# Shaping a minibinder against ribosome-binding factor A

We begin with a 93-residue minibinder that lays its second and third helices against a helix near the C-terminus of its target, ribosome-binding factor A from the PVC group of bacteria. Every structure and outcome here is computed, with nothing measured at the bench.

The target: MGVDRLQRLDSLLKRVIAESMHTVMQGDTVAPGLITVTGVKCGKDLRDATVDVSVFGDDKLKETAIHHLQHNARKFQAIINREVRMKFTPRLCFKLDLSLEKGDEVLAILDKLPPVKD

The starting design: SLFDSLREAYEKYKNGDPYELMAALAVVLVEQAPGLYSSAVVREIKRIFRKAIRKVRRLEKEAGEDTPELRRALRREMREMFNELMALLEANQ

Computed backbone of the complex, before any changes:
């Protein structure tokens, strides 16, 4: 698969995962509003995808969030399978994005605010 | 209402961690104001948050440790940020 097509797939998966976050994580002890998808990278063979997430909170909350996201991976995969037509739905591996300082974690939340549609 | 929810978050967190306050306000905006404001207003909201974050970082670095003086300065900055945010949103209803 060419680099441009793989990058478009990564962007699409990122959008679908981010949009389904509140639905999949409904009622979770970690509020889904504190979880931000910062990147998705699908493997070249389309079998696996790494999902980088930023979580606002202390280290315990961040680790709890990752465990809960991974526990729910099949729910995200089912949504992807329905909304993204792929030969295989990739297996999701959620990883903490620890590159952000607390201020950047706040801004990552705020970046989810869409403007009025045109 | 959006404004009631923002005031509630401010009152709940105003005396604590400024990042927790800013995160709470951001969550309220994302959950209750999607599609409510123009691109220009959304950019200005982000600018207000970035400015407040820079001021908080500077104050913490200058103080070096948690002191009553630092906490007072942080509360003042959060009040200024909150007032600026509310004024922007009220002007663009």
């Amino acid at each position: 698969m060419g680099v441009d097509r793989l990058q478009r797939l990564d962007s699409l998966l990122k959008r679908v995962i981010a949009e389904s976050m509140h639905t999949v994580m409904q009622g979770d002890t970690v509020a889904p509003g504190l979880i931000t998808v910062t990147g998705v990278k699908c493997g070249k063979d389309l079998r696996d995808a790494t999902v980088d997430v930023s979580v606002f909170g202390d280290d315990k909350l961040k680790e709890t969030a990752i465990h809960h996201l991974q526990h729910n991976a099949r729910k995200f995969q089912a949504i992807i399978n329905r909304e993204v037509r792929m030969k295989f739905t990739p297996r999701l591996c959620f990883k903490l994005d620890l590159s952000l300082e607390k201020g950047d974690e706040v801004l990552a939340i705020l970046d989810k605010l869409p403007p009025v549609k045109d | 209402s959006l404004f009631d929810s923002l005031r509630e978050a401010y009152e709940k967190y105003k005396n604590g961690d400024p990042y927790e306050l800013m995160a709470a306000l951001a969550v309220v905006l994302v959950e209750q104001a999607p599609g409510l404001y123009s691109s220009a207003v959304v950019r200005e909201i982000k600018r207000i948050f970035r400015k407040a974050i820079r001021k908080v970082r500077r104050l913490e670095k200058e103080a070096g440790e948690d002191t009553p003086e630092l906490r007072r300065a942080l509360r003042r900055e959060m009040r200024e940020m909150f007032n600026e945010l509310m004024a922007l949103l009220e002007a663009n209803q």

On binder helix 2, Y19, E20 and A23 gather around target F56, while M22, A26, V27 and V30 follow the target helix from V106 to L113. Binder helix 3 adds I45, F49 and I53, and the connecting loop makes backbone hydrogen bonds to target P114 and V116. Binder D17, K46 and R57 supply salt bridges.

Each step starts from the best design so far, our working design.

## 1. Position 20

We change E to Y at position 20, and the predicted effect on binding is beneficial. Both side chains rest against target F56, but an aromatic ring plausibly suits that phenyl group better than a carboxylate does. We keep Y20.

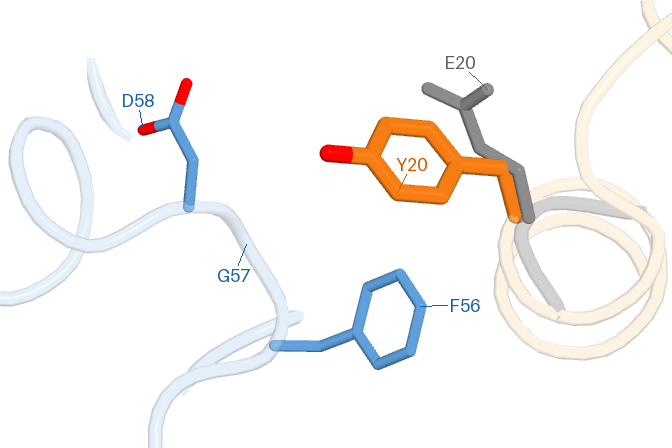
E to Y at position 20 beside target F56, with the old side chain gray, the new one orange and target residues blue. In every panel, a dashed line is a polar contact in that particular model; the text follows the consensus of the predictions, so the two can differ.

## 2. Position 57

Changing R to L at position 57 is expected to leave the binder holding less tightly. In the working design, the arginine forms salt bridges with target E101 and D104. Leucine cannot pair with these acids and finds no lasting contact, so R57 stays.

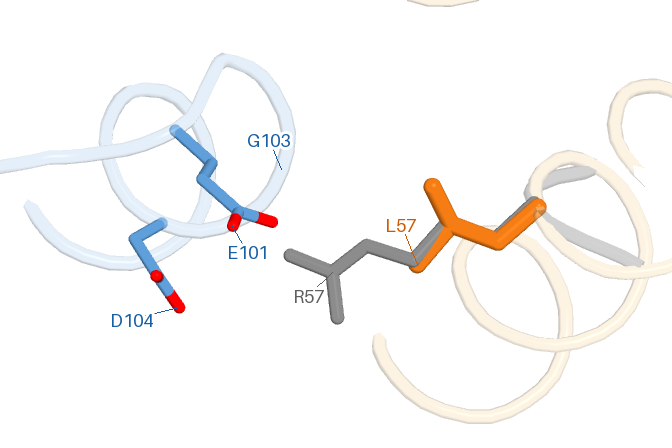
R to L at position 57, with target E101 and D104.

## 3. Positions 17, 27 and 35

With D to E at position 17, V to F at position 27 and G to M at position 35, the binder is predicted to associate far less readily than the working design. Binder E17 loses the salt bridge to target K102, and F27 trades target G33 and I109 for A31 and L34. Hydrogen bonds also disappear between binder position 35 and target P114, and between binder E31 and target H22. We cannot apportion the blame, and keep none of these changes.

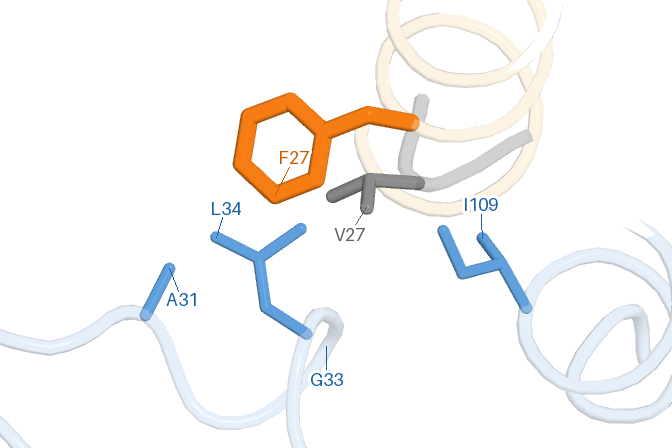
V to F at position 27, among target A31, G33, L34 and I109.

## 4. Position 22

For modelled binding, M to L at position 22 is beneficial. Either residue sits against target V106. Leucine may cover that nonpolar spot with less flexibility to give up, though the contacts alone don't distinguish them. We carry L22 forward.

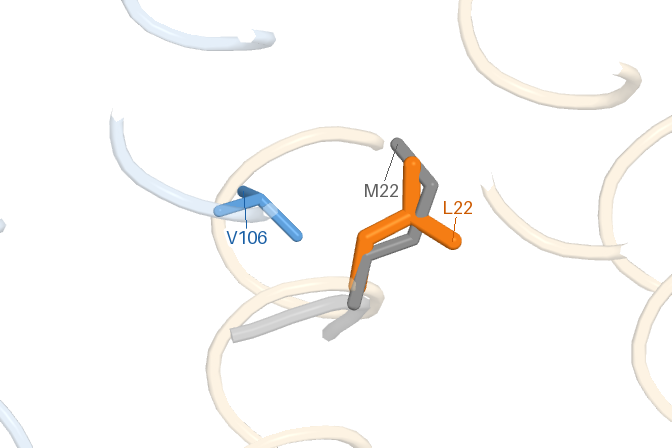
M to L at position 22, beside target V106.

## 5. Position 20

Changing Y to D at position 20 is expected to loosen binding greatly. The tyrosine leans on target F56, whereas aspartate scarcely reaches it. A short, charged group presumably leaves that ring uncovered, so Y20 stays.

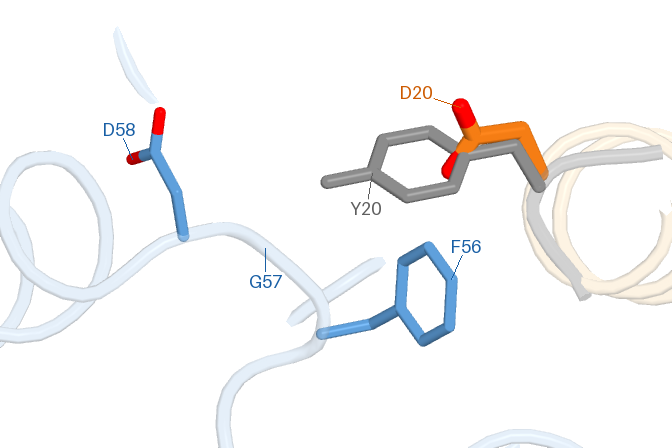
Y to D at position 20, with target F56, G57 and D58.

## 6. Position 23

With A to V at position 23, the binder is predicted to associate less readily. Valine keeps target F56 and adds V106 and I109, but binder V27 loses target I109 and binder E31 loses target H22. Extra bulk seems to displace its neighbours, and we retain A23.

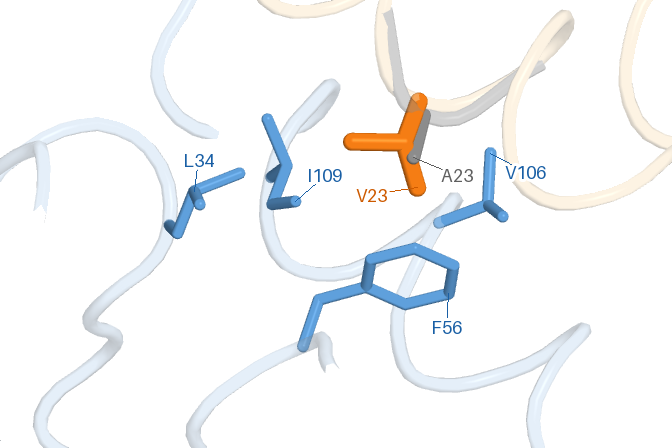
A to V at position 23, among target F56, V106 and I109.

## 7. Position 35

For predicted binding, G to M at position 35 alone is inconsequential. The backbone hydrogen bond to target P114 goes, and methionine only grazes target V116. Perhaps in compensation, binder S39 gains hydrogen bonds to target D118, and binder I45 reaches target L113. We keep G35, and suspicion for step 3 shifts toward its other changes.

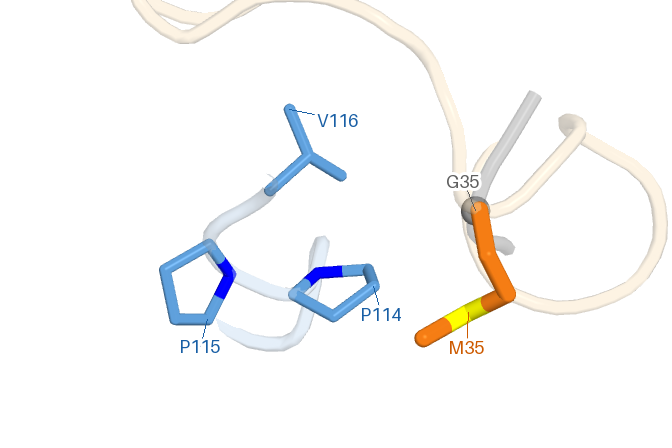
G to M at position 35, along target P114, P115 and V116.

## 8. Position 33

Changing A to G at position 33 is expected to leave binding about as tight. Alanine only skims target L113 and P114, and glycine still skims L113. Binder G35 loses its backbone hydrogen bond, but new contacts from binder V30, P34 and S39 may offset that. A33 stays.

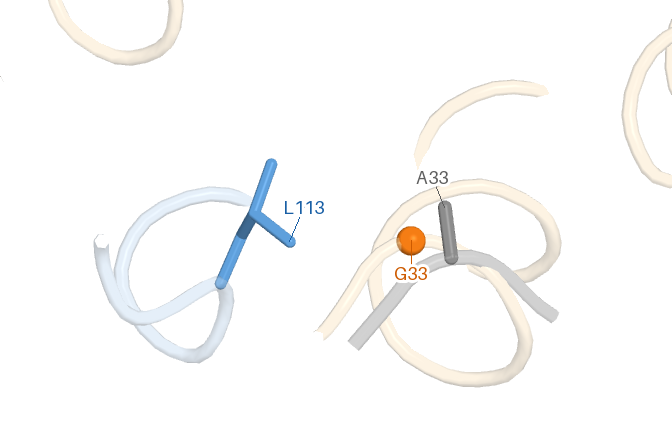
A to G at position 33, near target L113.

## 9. Positions 31, 35 and 46

Combining E to L at position 31, G to F at position 35 and K to L at position 46 gives a variant predicted to associate far less readily. The hydrogen bonds to target H22 and P114 vanish, along with the salt bridge to target D111. The binder sits differently, its L31 on target T36, its F35 on target R15, A18 and E19, and its L46 on target L113. Those polar links may have helped specify the orientation. We discard the set.

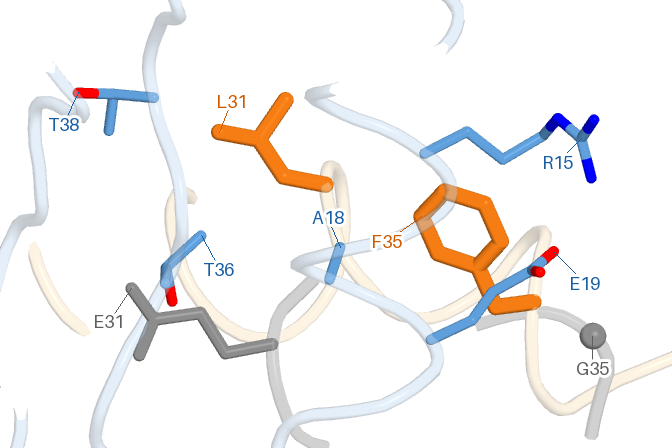
G to F at position 35 and E to L at position 31, near target R15, A18, E19 and T36, with the old binder overlaid on the new pose.

## 10. Position 34

In the model, P to G at position 34 is inconsequential for binding. Proline rests on target P114, while glycine merely brushes it and L113, suggesting that this contact contributes little. We leave P34 in place.

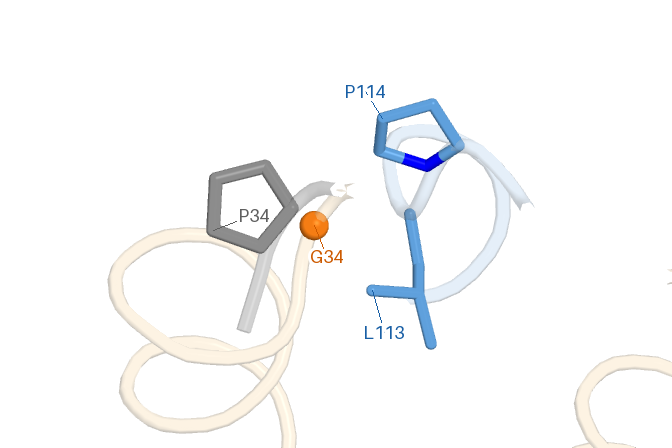
P to G at position 34, with target L113 and P114.

## 11. Position 34

Changing P to S at position 34 is expected to leave the binder holding about as tightly. Serine maintains contact with target P114, although binder E31 lets go of target H22. The proline ring again looks dispensable, but with nothing gained, it stays.

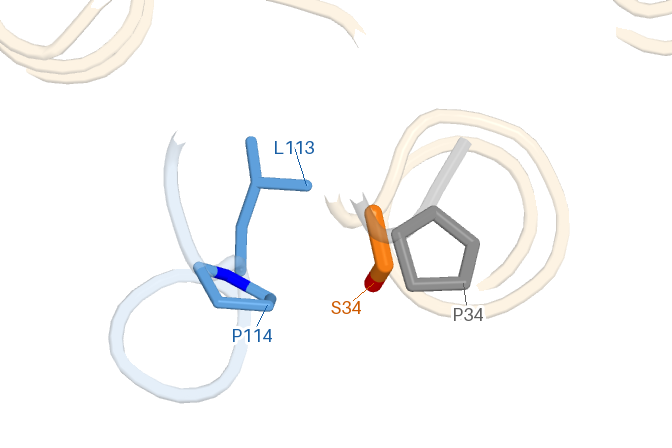
P to S at position 34, with target L113 and P114.

## 12. Position 27

With V to N at position 27, the binder is predicted to associate much less readily. Valine fits against target G33 and I109; asparagine hardly meets either, and binder E31 loses its bond to target H22. A polar amide probably gets little here in return for shedding water. We keep V27.

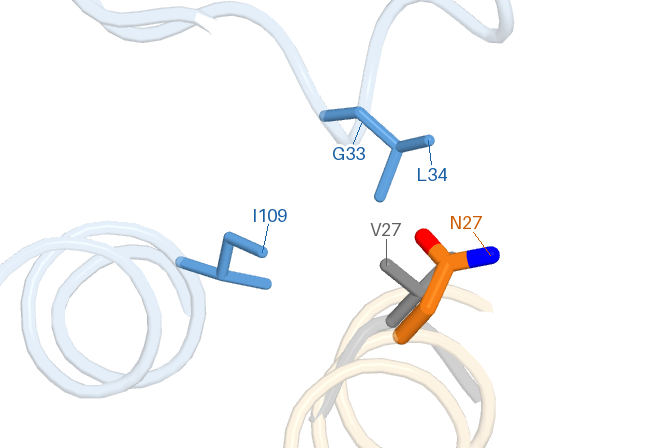
V to N at position 27, with target G33, L34 and I109.

## 13. Positions 27, 33 and 35

Together, V to Q at position 27, A to V at position 33 and G to V at position 35 are very harmful to predicted binding. Glutamine retains target G33 but loses I109. The new valines touch target L113 and P114, and binder S39 gains target D118, but the loop's backbone bonds to target P114 and V116 break. Another polar residue at position 27 is suspect, though the loop could matter too. Nothing carries forward.

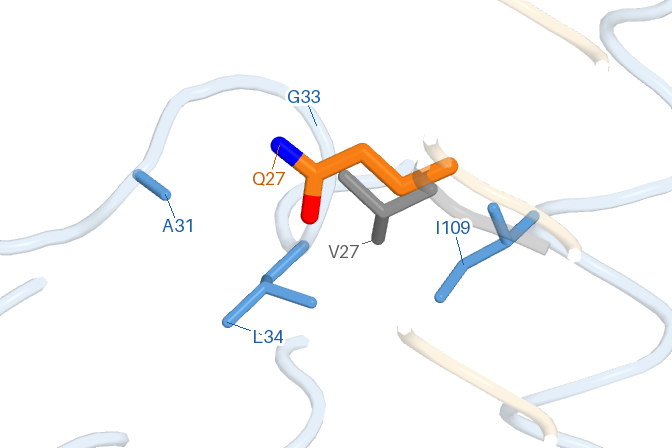
V to Q at position 27, among target A31, G33, L34 and I109.

## 14. Positions 27, 49 and 57

Changing V to E at position 27, F to L at position 49 and R to V at position 57 is expected to weaken binding greatly. The variant cannot be placed reliably, so we know only what the old residues did: V27 met target G33 and I109, F49 covered target V106 and L110, and R57 paired with target E101 and D104. Disturbing packing and charge pairing together may be too much, and we keep the originals.

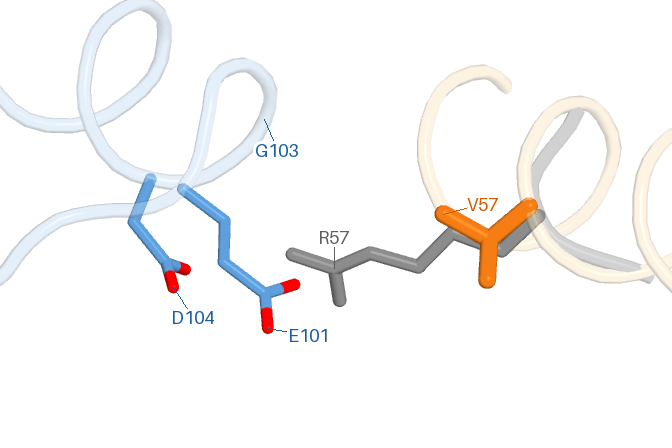
R to V at position 57 near target E101 and D104, with the variant overlaid on the earlier design's pose.

## 15. Positions 22, 28 and 61

With L to Y at position 22, V to A at position 28 and K to E at position 61, the binder is predicted to associate more readily than the working design. Tyrosine, like leucine, lies against target V106, while binder positions 28 and 61 make no persistent target contact before or after. The broader ring may help, but so might indirect effects on helix stability or charge. We adopt all three.

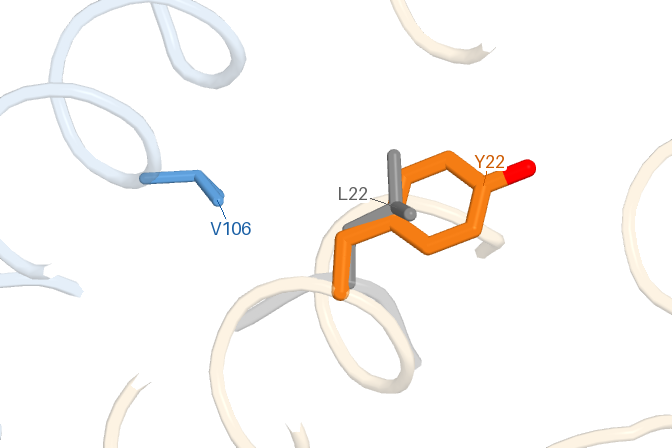
L to Y at position 22, beside target V106.

## 16. Positions 17, 20 and 38

For computed binding, D to P at position 17, Y to I at position 20 and S to M at position 38 are jointly very harmful. Proline forfeits the salt bridge to target K102, and isoleucine still meets target F56, though without a ring. Binder position 38 remains marginal, while its neighbour S39 gains a hydrogen bond to target D118. The lost charge or the lost ring could be responsible, and we reject the set.

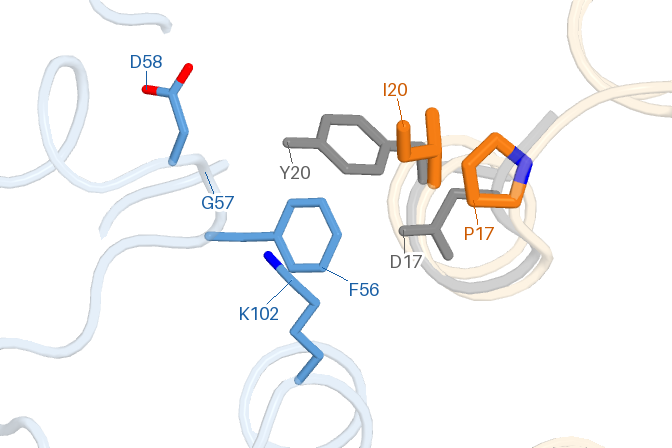
Y to I at position 20 and D to P at position 17, with target F56 and K102.

## 17. Position 22

Changing Y to V at position 22 is expected to loosen binding. Valine still touches target V106, but binder F49 no longer does. A longer side chain may support the surrounding packing better, so Y22 stays.

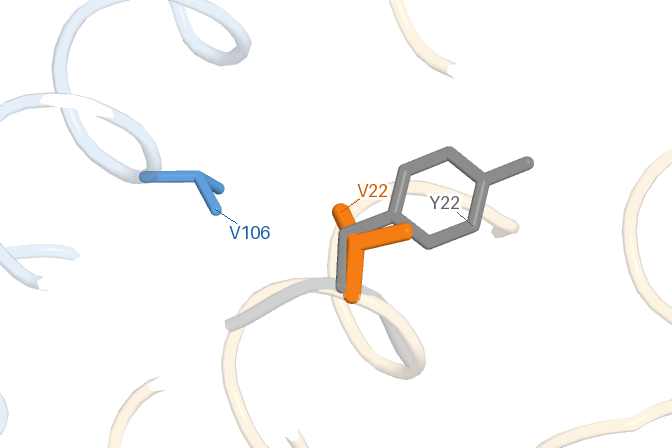
Y to V at position 22, beside target V106.

## 18. Position 20

With Y to I at position 20 alone, the binder is predicted to associate far less readily. Both residues touch target F56, so the contacts don't explain the gap. Alongside glutamate and aspartate, however, isoleucine suggests that this site prefers a flat ring to hydrophobicity alone. This change could account for step 16 by itself, and we keep Y20.

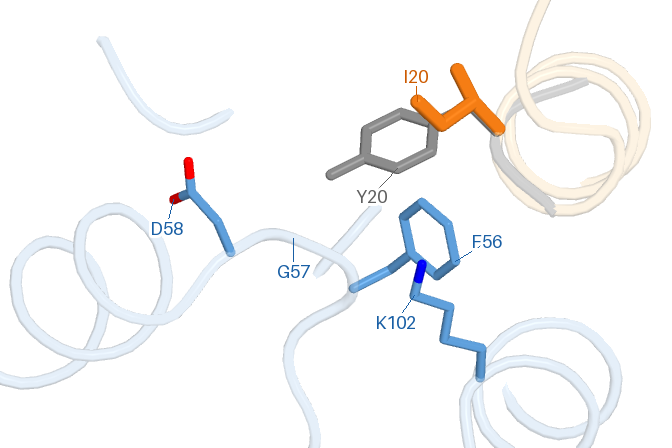
Y to I at position 20, with target F56 and K102.

## 19. Position 53

For predicted binding, I to Q at position 53 is very harmful. Isoleucine nestles against target G103, V106 and L107, whereas the glutamine variant has no dependable placement. The hollow left by the target's glycine probably needs a nonpolar filler. I53 stays.

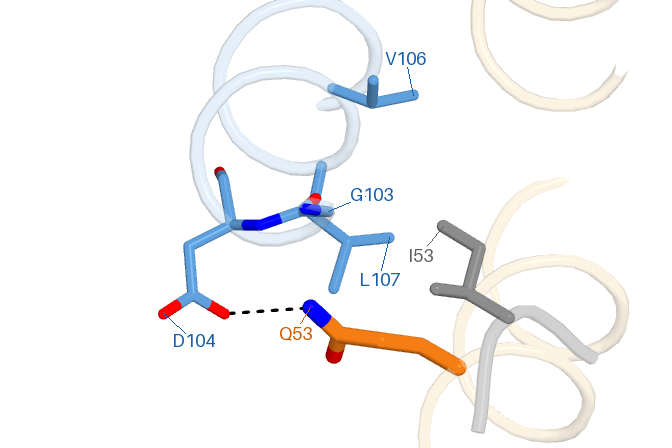
I to Q at position 53, among target G103, V106 and L107.

## What this target wants

The best design carries Y20, Y22, A28 and E61, from steps 1 and 15, with Y22 superseding the leucine of step 4. Its interface is modelled with confidence, and its predicted binding is far better than at the start.

The final design: SLFDSLREAYEKYKNGDPYYLYAALAVALVEQAPGLYSSAVVREIKRIFRKAIRKVRRLEEEAGEDTPELRRALRREMREMFNELMALLEANQ

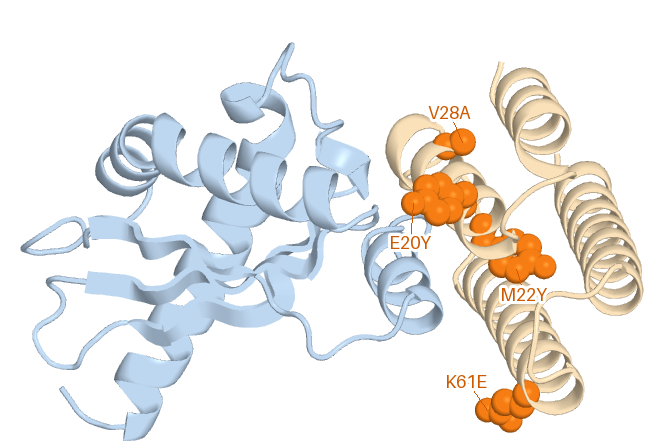
The final complex, with the target pale blue, the binder pale orange and side chains that differ from the start as orange spheres.

The predictions favor a nonpolar face along the target helix from G103 to L113. On the binder, that means a small A23, a compact V27 and a hydrophobic I53, with F49 packed alongside. Target F56 is best served by aromatic tyrosine at binder position 20. At binder position 22, leucine beats methionine and tyrosine beats valine.

Around that face, the predictions favor keeping binder R57 opposite target E101 and D104. Binder D17, E31 and K46 also make polar links, though none is tested alone. Binder loop positions 33 to 35 tolerate the single changes tried, without gain. What to avoid is losing the ring at position 20, crowding position 23, putting polar groups at positions 27 or 53, and removing the charge at position 57.